Antibody design notes on a peptide ABC transporter permease

A lysine stood out at this site, on a target loop just after two closely spaced cysteines, where it paired with an antibody aspartate. The target was a peptide ABC transporter permease from Alicyclobacillaceae, possibly a single domain of it, and the binder was an antibody Fv. All structures and shifts in binding here came from computation, not experiment.

Target sequence: MKIVYTCRYCKNLVGEIDGDGLSASVLGFTSLTPEERADIIYYDVTDQNLYVTTVCEYCESAIAKHPSLVLEKTPLQ

Starting design: VH: EVQLVESGGGLVQPGGSLRLSCAASGFTSSIYNIHWVRQAPGKGLEWVASILPVLGITSYADSVKGRFTISADTSKNTAYLQMNSLRAEDTAVYYCARDKPRSYSDGYGVGPLDYWGQGTLVTVSS VL: DIQMTQSPSSLSASVGDRVTITCRASQSIYFFLAWYQQKPGKAPKLLIYSASNLQSGVPSRFSGSRSGTDFTLTISSLQPEDFATYYCQQDLTSPYTFGQGTKVEIK

Modelled complex:
Amino acid sequence: MKIVYTCRYCKNLVGEIDGDGLSASVLGFTSLTPEERADIIYYDVTDQNLYVTTVCEYCESAIAKHPSLVLEKTPLQ
Amino acid sequence: EVQLVESGGGLVQPGGSLRLSCAASGFTSSIYNIHWVRQAPGKGLEWVASILPVLGITSYADSVKGRFTISADTSKNTAYLQMNSLRAEDTAVYYCARDKPRSYSDGYGVGPLDYWGQGTLVTVSS
Amino acid sequence: DIQMTQSPSSLSASVGDRVTITCRASQSIYFFLAWYQQKPGKAPKLLIYSASNLQSGVPSRFSGSRSGTDFTLTISSLQPEDFATYYCQQDLTSPYTFGQGTKVEIK
Repeated sequence: MKIVYTCRYCKNLVGEIDGDGLSASVLGFTSLTPEERADIIYYDVTDQNLYVTTVCEYCESAIAKHPSLVLEKTPLQ
Repeated sequence: EVQLVESGGGLVQPGGSLRLSCAASGFTSSIYNIHWVRQAPGKGLEWVASILPVLGITSYADSVKGRFTISADTSKNTAYLQMNSLRAEDTAVYYCARDKPRSYSDGYGVGPLDYWGQGTLVTVSS
Repeated sequence: DIQMTQSPSSLSASVGDRVTITCRASQSIYFFLAWYQQKPGKAPKLLIYSASNLQSGVPSRFSGSRSGTDFTLTISSLQPEDFATYYCQQDLTSPYTFGQGTKVEIK
């Protein structure tokens, strides 16, 4: 099983890791609400990979400079 | 309703410049990736450039790097493609299209380029 | 850059036929593949995203599948309005390359 990370905003591949032997707790998923998990995480039964939405370092830096411009479309409000 | 309208196409000589506009309505374009995709007469689709206006993040195809600049004016809900040093092979219909930020909630997201404009023709010819 | 290779370049078919178009990525793109339909003089229209998901408003006769880096668009029973050119596109990472297209013509 691979865990595939893509950026929420620029949508580019961020990274991929081997997820074999990793738990939801180690990956940080247990602190998410059910709504947050559904928005951020998708398990594809066909390829048996886990797809995770994150914010890449470049987009995170840009958001820190202009936080009010991005909050208008915060998805889970 | 979601709409994208391209404008600014026309006839230009090689080495010339032209600025295309992509006016968006029915959604806030500043938080979407806005793409330019072109199609030469009788040919396939070629991705050209994209911008995420709120963050100023841009990407370009190698064929246009250094010659084209994508930008946006968020107050006008409009993206632009500044085309410099135009060549005959840049002759194409230029489309703009939107690409929603990634979310898995709504059937693991809306697909890329879900709405397109009707295109604007750029002809580079002496 | 990720190359997307479509086949065939064109095909002729009759109304009611099952049509299959393939697209191969030059490297893994996971499920990050979309299919578009384009009719002459019109902008492309999104049909399938994430390899197999139907865009809202697209008829259920369209379906997508994948096997590794091979992707397939299937039209189960071709209709008169389906004569068009079809493109795949990878949307994993920029540049977001398209396949060269497959023209579906009436026999």

Binder residues are marked HC (heavy chain) or LC (light chain) and numbered sequentially along each chain, not by an antibody scheme. Unmarked residues, such as that lysine, Lys11, are the target's.

Trial 1 combined HC Leu55→Arg, HC Lys100→Ser and LC Tyr30→Gly. HC Leu55, in CDR-H2, lay against Tyr9, Cys59, Ala62 and Ile63. The HC Lys100 backbone hydrogen-bonded to Lys11, and LC Tyr30, in CDR-L1, touched Val4 and Tyr51 and bonded to Glu16. Under these changes, the predicted interface became far weaker. No reliable pose emerged. Putting charge into a hydrophobic patch and deleting an interface ring were both plausible causes.

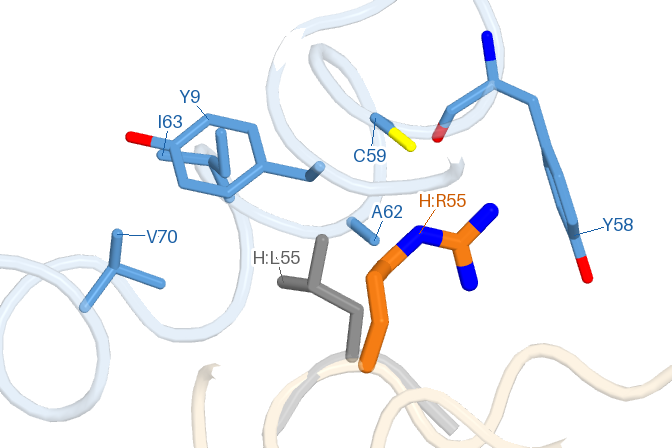
HC Leu55→Arg overlaid on the earlier pose near Tyr9, Ala62 and Ile63, with the old side chain gray, the new one orange and target residues blue. Dashes in these pictures mark polar contacts in a single prediction; some don't hold up in repeat predictions, and the text doesn't count them.

Trial 2 made HC Val54→Leu and HC Arg102→Trp. HC Val54 touched Leu69, while HC Arg102, in CDR-H3, hydrogen-bonded to Thr6, Arg8 and Lys11. The computed verdict for binding was impairment. HC Leu54 still met Leu69, but HC Trp102 merely rested against Arg8 and Thr53. The lost hydrogen bonds were the likelier cause, since an indole cannot reproduce arginine's reach and multiple donors.

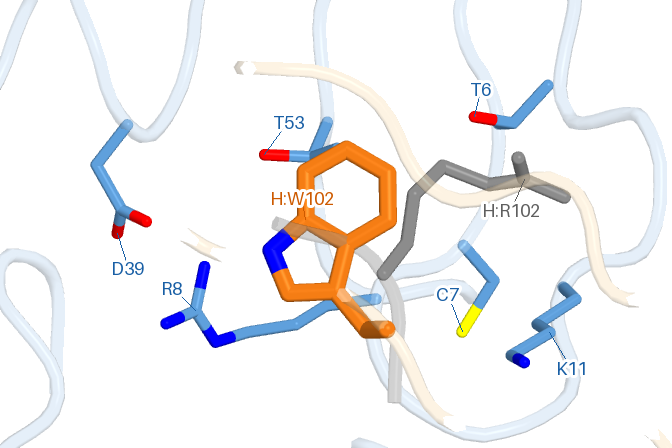
HC Arg102→Trp beside Thr6, Arg8, Lys11 and Thr53.

Trial 3 brought HC Gly107→Ser, LC Phe31→Tyr and LC Asp91→Leu. HC Gly107 had no steady contact, LC Phe31 met Tyr42, Asp44 and Tyr51, and LC Asp91 grazed Lys11. Predicted binding moved in neither direction, and the working design stayed. LC Tyr31 kept both tyrosine contacts but lost Asp44, and the other new residues remained peripheral, which probably explained the tolerance.

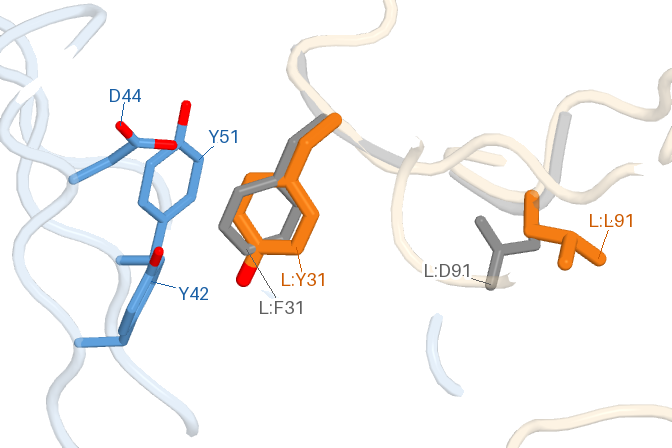
LC Phe31→Tyr and LC Asp91→Leu, with Tyr42, Asp44 and Tyr51.

Trial 4 paired HC Tyr108→Trp with LC Tyr30→Arg. The first tyrosine leaned on Tyr42, the second on Val4, Glu16 and Tyr51. The variant was predicted to bind far less strongly than the working design. It could not be placed with confidence. Arginine might have complemented Glu16 but would cover the strand surface less well than a ring, and the bulkier tryptophan may also have interfered.

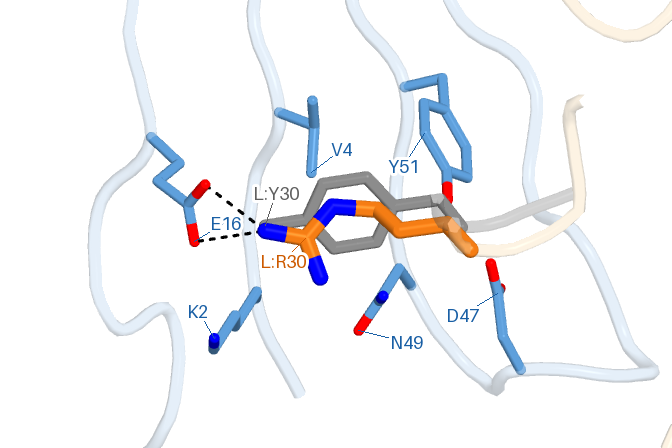
LC Tyr30→Arg near Val4, Glu16 and Tyr51.

Trial 5 made HC Ile57→Val, HC Asp99→Leu and HC Arg102→Tyr. HC Ile57 touched Tyr58 and Cys59, HC Asp99 formed the salt bridge to Lys11, and HC Arg102 bonded along the same loop. The modelled interface became much weaker. No dependable pose was found, possibly because the loop's charge partner and its arginine hydrogen bonds were removed together.

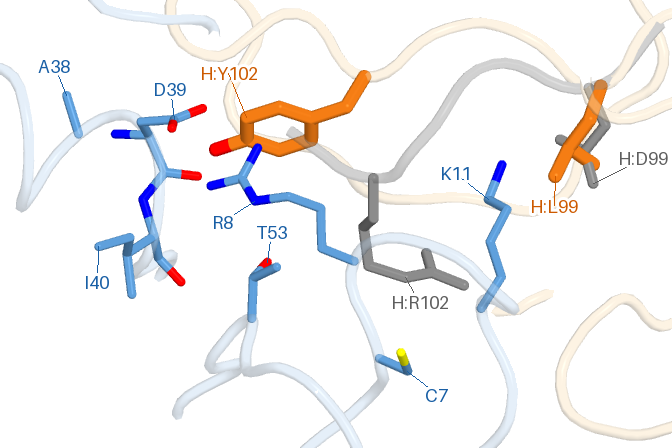
HC Arg102→Tyr and HC Asp99→Leu overlaid on the earlier pose near Arg8, Lys11 and Asp39.

Trial 6 introduced HC Ile57→Lys and HC Tyr104→Met. HC Ile57 sat against the helix at Tyr58 and Cys59. HC Tyr104 shared a backbone hydrogen bond with Asp39 and touched Ile40, Ile41, Tyr42 and Tyr51. The predicted verdict was severe impairment. The pose was unresolved. Lysine may have suited the uncharged helix surface poorly, though the lost ring could have contributed.

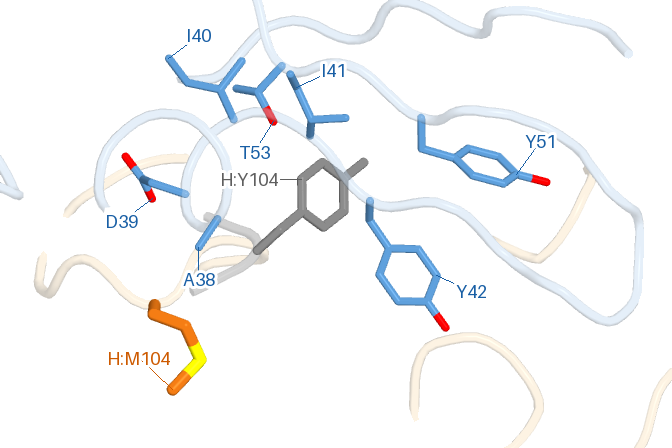
HC Tyr104→Met overlaid on the earlier pose near Asp39, Ile41, Tyr42 and Tyr51.

Trial 7 combined HC Ile31→Trp, HC Ile57→Asp and LC Phe32→Leu. HC Ile31, in CDR-H1, brushed Leu69, HC Ile57 met Tyr58 and Cys59, and LC Phe32 lay against Thr6 and Tyr51. Computed binding went sharply downward. Again there was no trustworthy pose. Charge at HC position 57 was a recurring suspect, but crowding by tryptophan or loss of the phenyl ring also fitted.

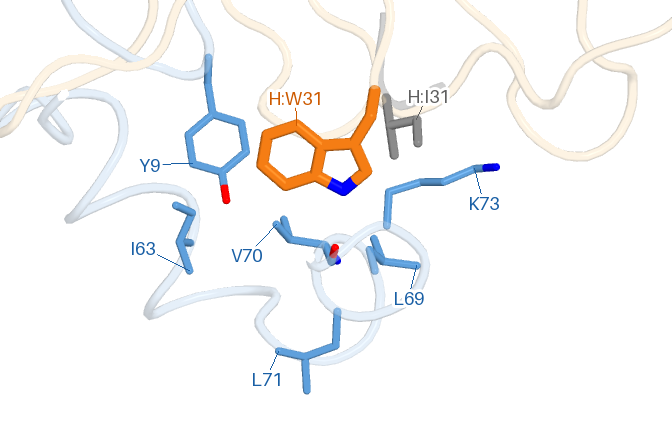
HC Ile31→Trp overlaid on the earlier pose near Tyr9, Leu69 and Leu71.

Trial 8 made LC Thr93→Ser and LC Ser94→Thr in CDR-L3. LC Thr93 grazed Asn12, and the LC Ser94 backbone hydrogen-bonded to it. This variant was predicted to bind more strongly and became the working design. LC Thr94 kept the backbone bond and added a side-chain bond to Asn12, while LC Ser93 skimmed Asn12 and Leu13. HC Arg102 reached Thr53, although LC Tyr96 lost its bonds to Cys10 and Asn12. Threonine's branching may have held its hydroxyl in a better orientation, but neither change was tested alone.

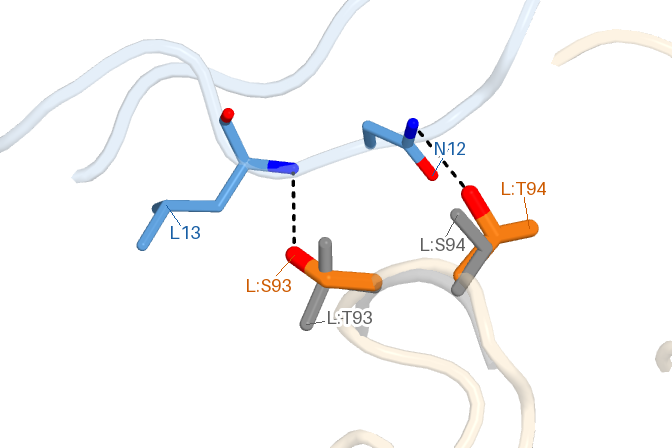
LC Ser94→Thr and LC Thr93→Ser beside Asn12 and Leu13.

Trial 9 made LC Tyr30→Trp and LC Phe31→Ile. LC Tyr30 touched Val4 and Tyr51 and bonded to Glu16, and LC Phe31 met Tyr42, Asp44 and Tyr51. Under this pair, the predicted interface became far weaker. No convincing pose resulted. Tryptophan, like glycine and arginine before it, lacked the phenolic hydroxyl that served Glu16, a possible common cause.

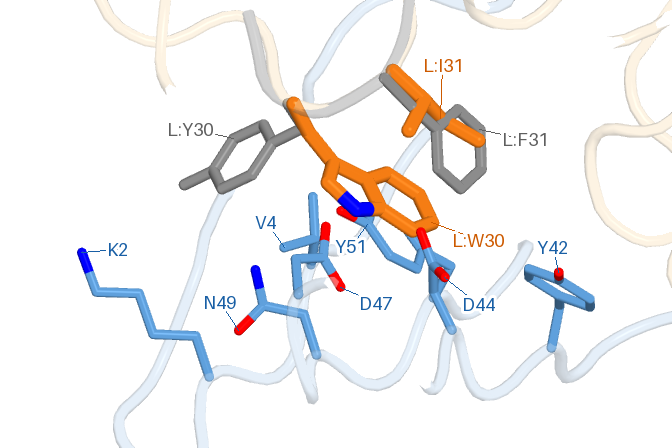
LC Tyr30→Trp and LC Phe31→Ile overlaid on the earlier pose near Val4, Tyr42 and Tyr51.

Trial 10 brought HC Leu55→Phe, HC Pro101→Val and LC Ser93→His. HC Leu55 touched Tyr9, Ala62 and Ile63, HC Pro101 touched Arg8, and LC Ser93 skimmed Asn12 and Leu13. The computed verdict was improvement, and all three changes entered the working design. HC Phe55 kept Tyr9 and Ile63, left Ala62, and reached His66 and Leu69. HC Val101 added Tyr9, and LC His93 settled against Asn12. Fuller hydrophobic coverage around Tyr9 was a likely reason, though credit could not be divided.

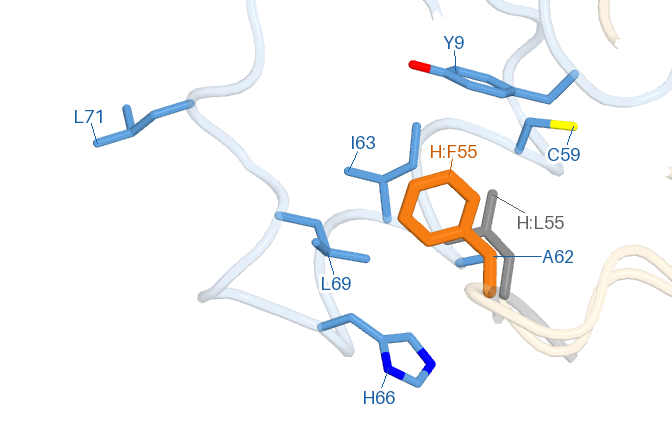
HC Leu55→Phe among Tyr9, Ile63, His66 and Leu69.

Trial 11 paired HC Asn33→Asp with LC His93→Asn. HC Asn33 hydrogen-bonded to the Tyr9 backbone, and LC His93 rested on Asn12. Predicted binding went steeply downward. HC Asp33 only grazed Tyr9, while LC Asn93 bonded to the Leu13 backbone instead. Aspartate cannot donate a side-chain hydrogen bond as asparagine does, which probably mattered beside a backbone carbonyl.

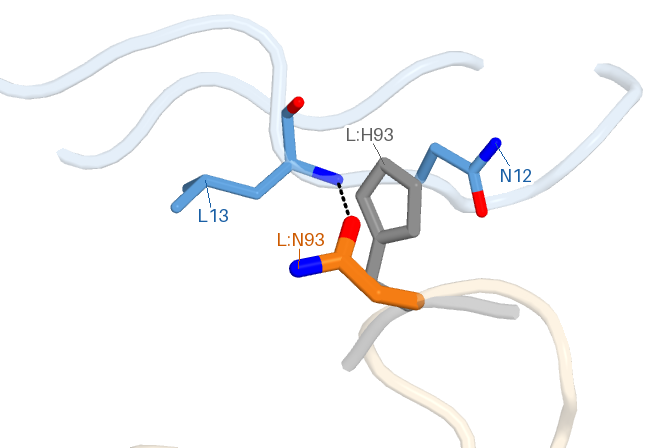
LC His93→Asn beside Asn12 and Leu13.

Trial 12 made the reversion HC Val101→Pro together with LC Phe32→Tyr. HC Val101 touched Arg8 and Tyr9, and LC Phe32 touched Thr6 and Tyr51. The variant was expected to bind less strongly than the working design. Proline lost Tyr9, HC Ile57 lost a contact with Ala62, and LC Tyr32 kept the same neighbors. This suggested that valine had helped, although the added hydroxyl might have carried its own cost.

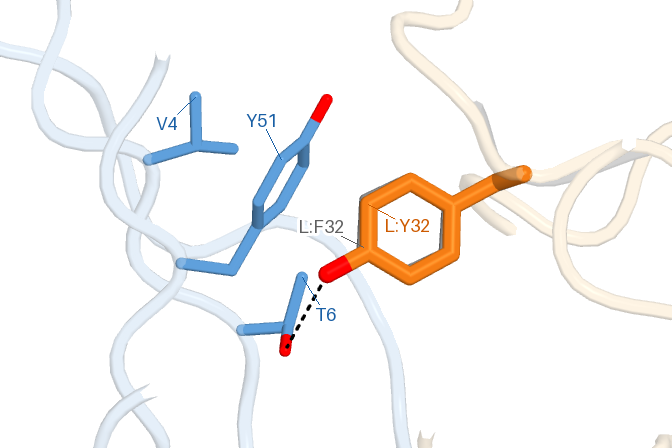
LC Phe32→Tyr near Val4, Thr6 and Tyr51.

Trial 13 made HC Gly107→Gln and LC Phe31→Thr. The glycine brushed Tyr42, and the phenylalanine met Tyr42, Asp44 and Tyr51. The modelled interface became neither stronger nor weaker, and the changes were not kept. HC Gln107 found no steady partner, and LC Thr31 made only glancing contacts. The ring at LC position 31 thus seemed dispensable, pointing to LC Trp30 as the likelier problem in trial 9.

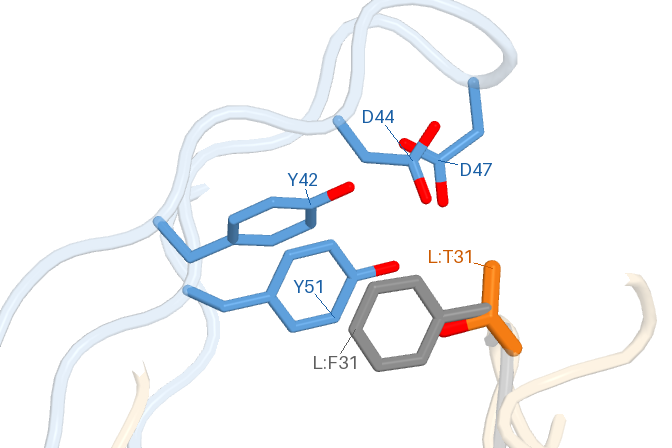
LC Phe31→Thr near Tyr42, Asp44, Asp47 and Tyr51.

Trial 14 combined HC Arg102→Trp with LC His93→Leu. HC Arg102 bonded to Thr6, Arg8 and Lys11 and touched Thr53, while LC His93 lay against Asn12. The predicted verdict was heavy impairment. HC Trp102 retained only contact with Lys11, and LC Leu93 moved to Leu13. As in trial 2, the arginine's hydrogen bonds vanished, and they apparently outweighed any repulsion between it and Lys11.

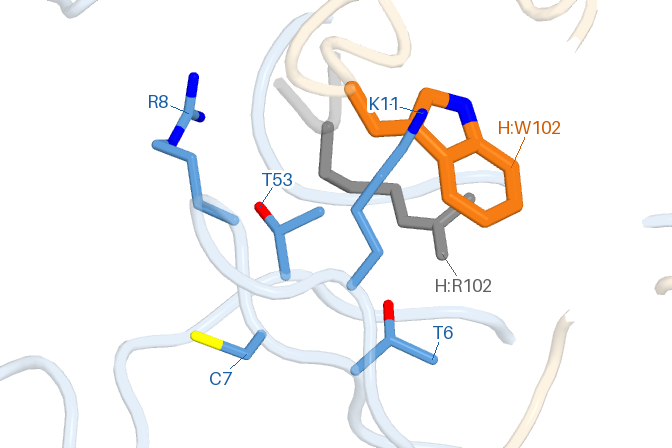
HC Arg102→Trp beside Thr6, Arg8, Lys11 and Thr53.

Trial 15 made HC Tyr104→Arg and HC Gly107→Asp. HC Tyr104 bonded to the Asp39 backbone and touched Ile41, Tyr42 and Tyr51, while HC Gly107 brushed Tyr42. Computed binding stayed about level, and the working design stood. The pose shifted: HC Arg104 only grazed Arg8 and Asp39, HC Asp107 had no steady partner, and HC Ser103 and HC Ser105 lost their side-chain bonds to Asp39. New contacts formed with Arg8, Tyr58 and Leu71 and may have compensated, but the contacts did not clearly explain the result.

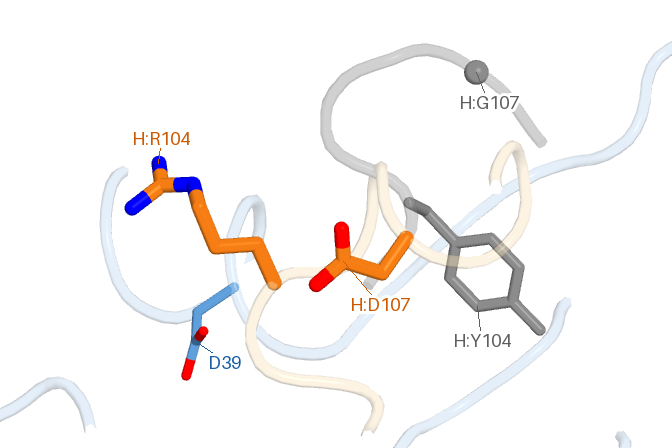
HC Tyr104→Arg and HC Gly107→Asp near Asp39, with the old binder overlaid on the new pose.

The best design was that of trial 10, carrying HC Leu55→Phe, HC Pro101→Val, LC Thr93→His and LC Ser94→Thr. It was predicted to bind far better than the start, with a confidently modelled interface.

Final design: VH: EVQLVESGGGLVQPGGSLRLSCAASGFTSSIYNIHWVRQAPGKGLEWVASILPVFGITSYADSVKGRFTISADTSKNTAYLQMNSLRAEDTAVYYCARDKVRSYSDGYGVGPLDYWGQGTLVTVSS VL: DIQMTQSPSSLSASVGDRVTITCRASQSIYFFLAWYQQKPGKAPKLLIYSASNLQSGVPSRFSGSRSGTDFTLTISSLQPEDFATYYCQQDLHTPYTFGQGTKVEIK

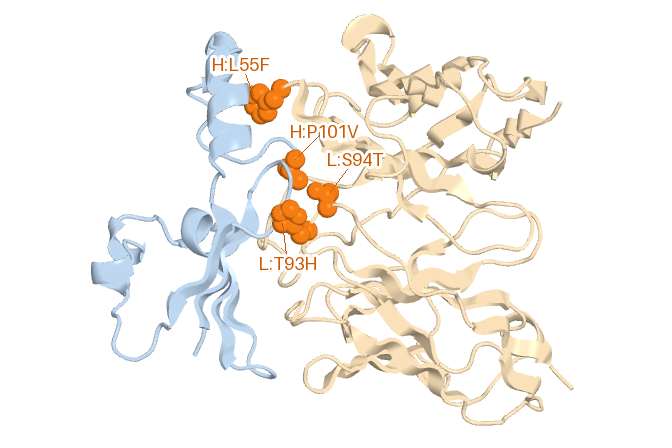
The whole final complex, target pale blue and binder pale orange, with side chains that differ from the start as orange spheres.

The predictions favored a polar grip on the loop from Arg8 to Leu13: arginine at HC 102 for hydrogen bonds, aspartate at HC 99 opposite Lys11, asparagine at HC 33 for the Tyr9 backbone, and histidine and threonine at LC 93 and 94 beside Asn12. Around Tyr9 and the neighboring helices they favored hydrophobic side chains, namely phenylalanine at HC 55, isoleucine at HC 57 and valine at HC 101. On the strand surface near Tyr51 they favored tyrosine at LC 30, bonding to Glu16, and phenylalanine at LC 32.

HC 107, LC 31 and LC 91 tolerated some substitutions, as did HC 104 with a shifted pose. Because changes always came in groups, these assignments remained inferences. With that caution, the predictions argued against charge at HC 33, 55 or 57, aromatic replacements for HC Arg102, and giving up LC Tyr30.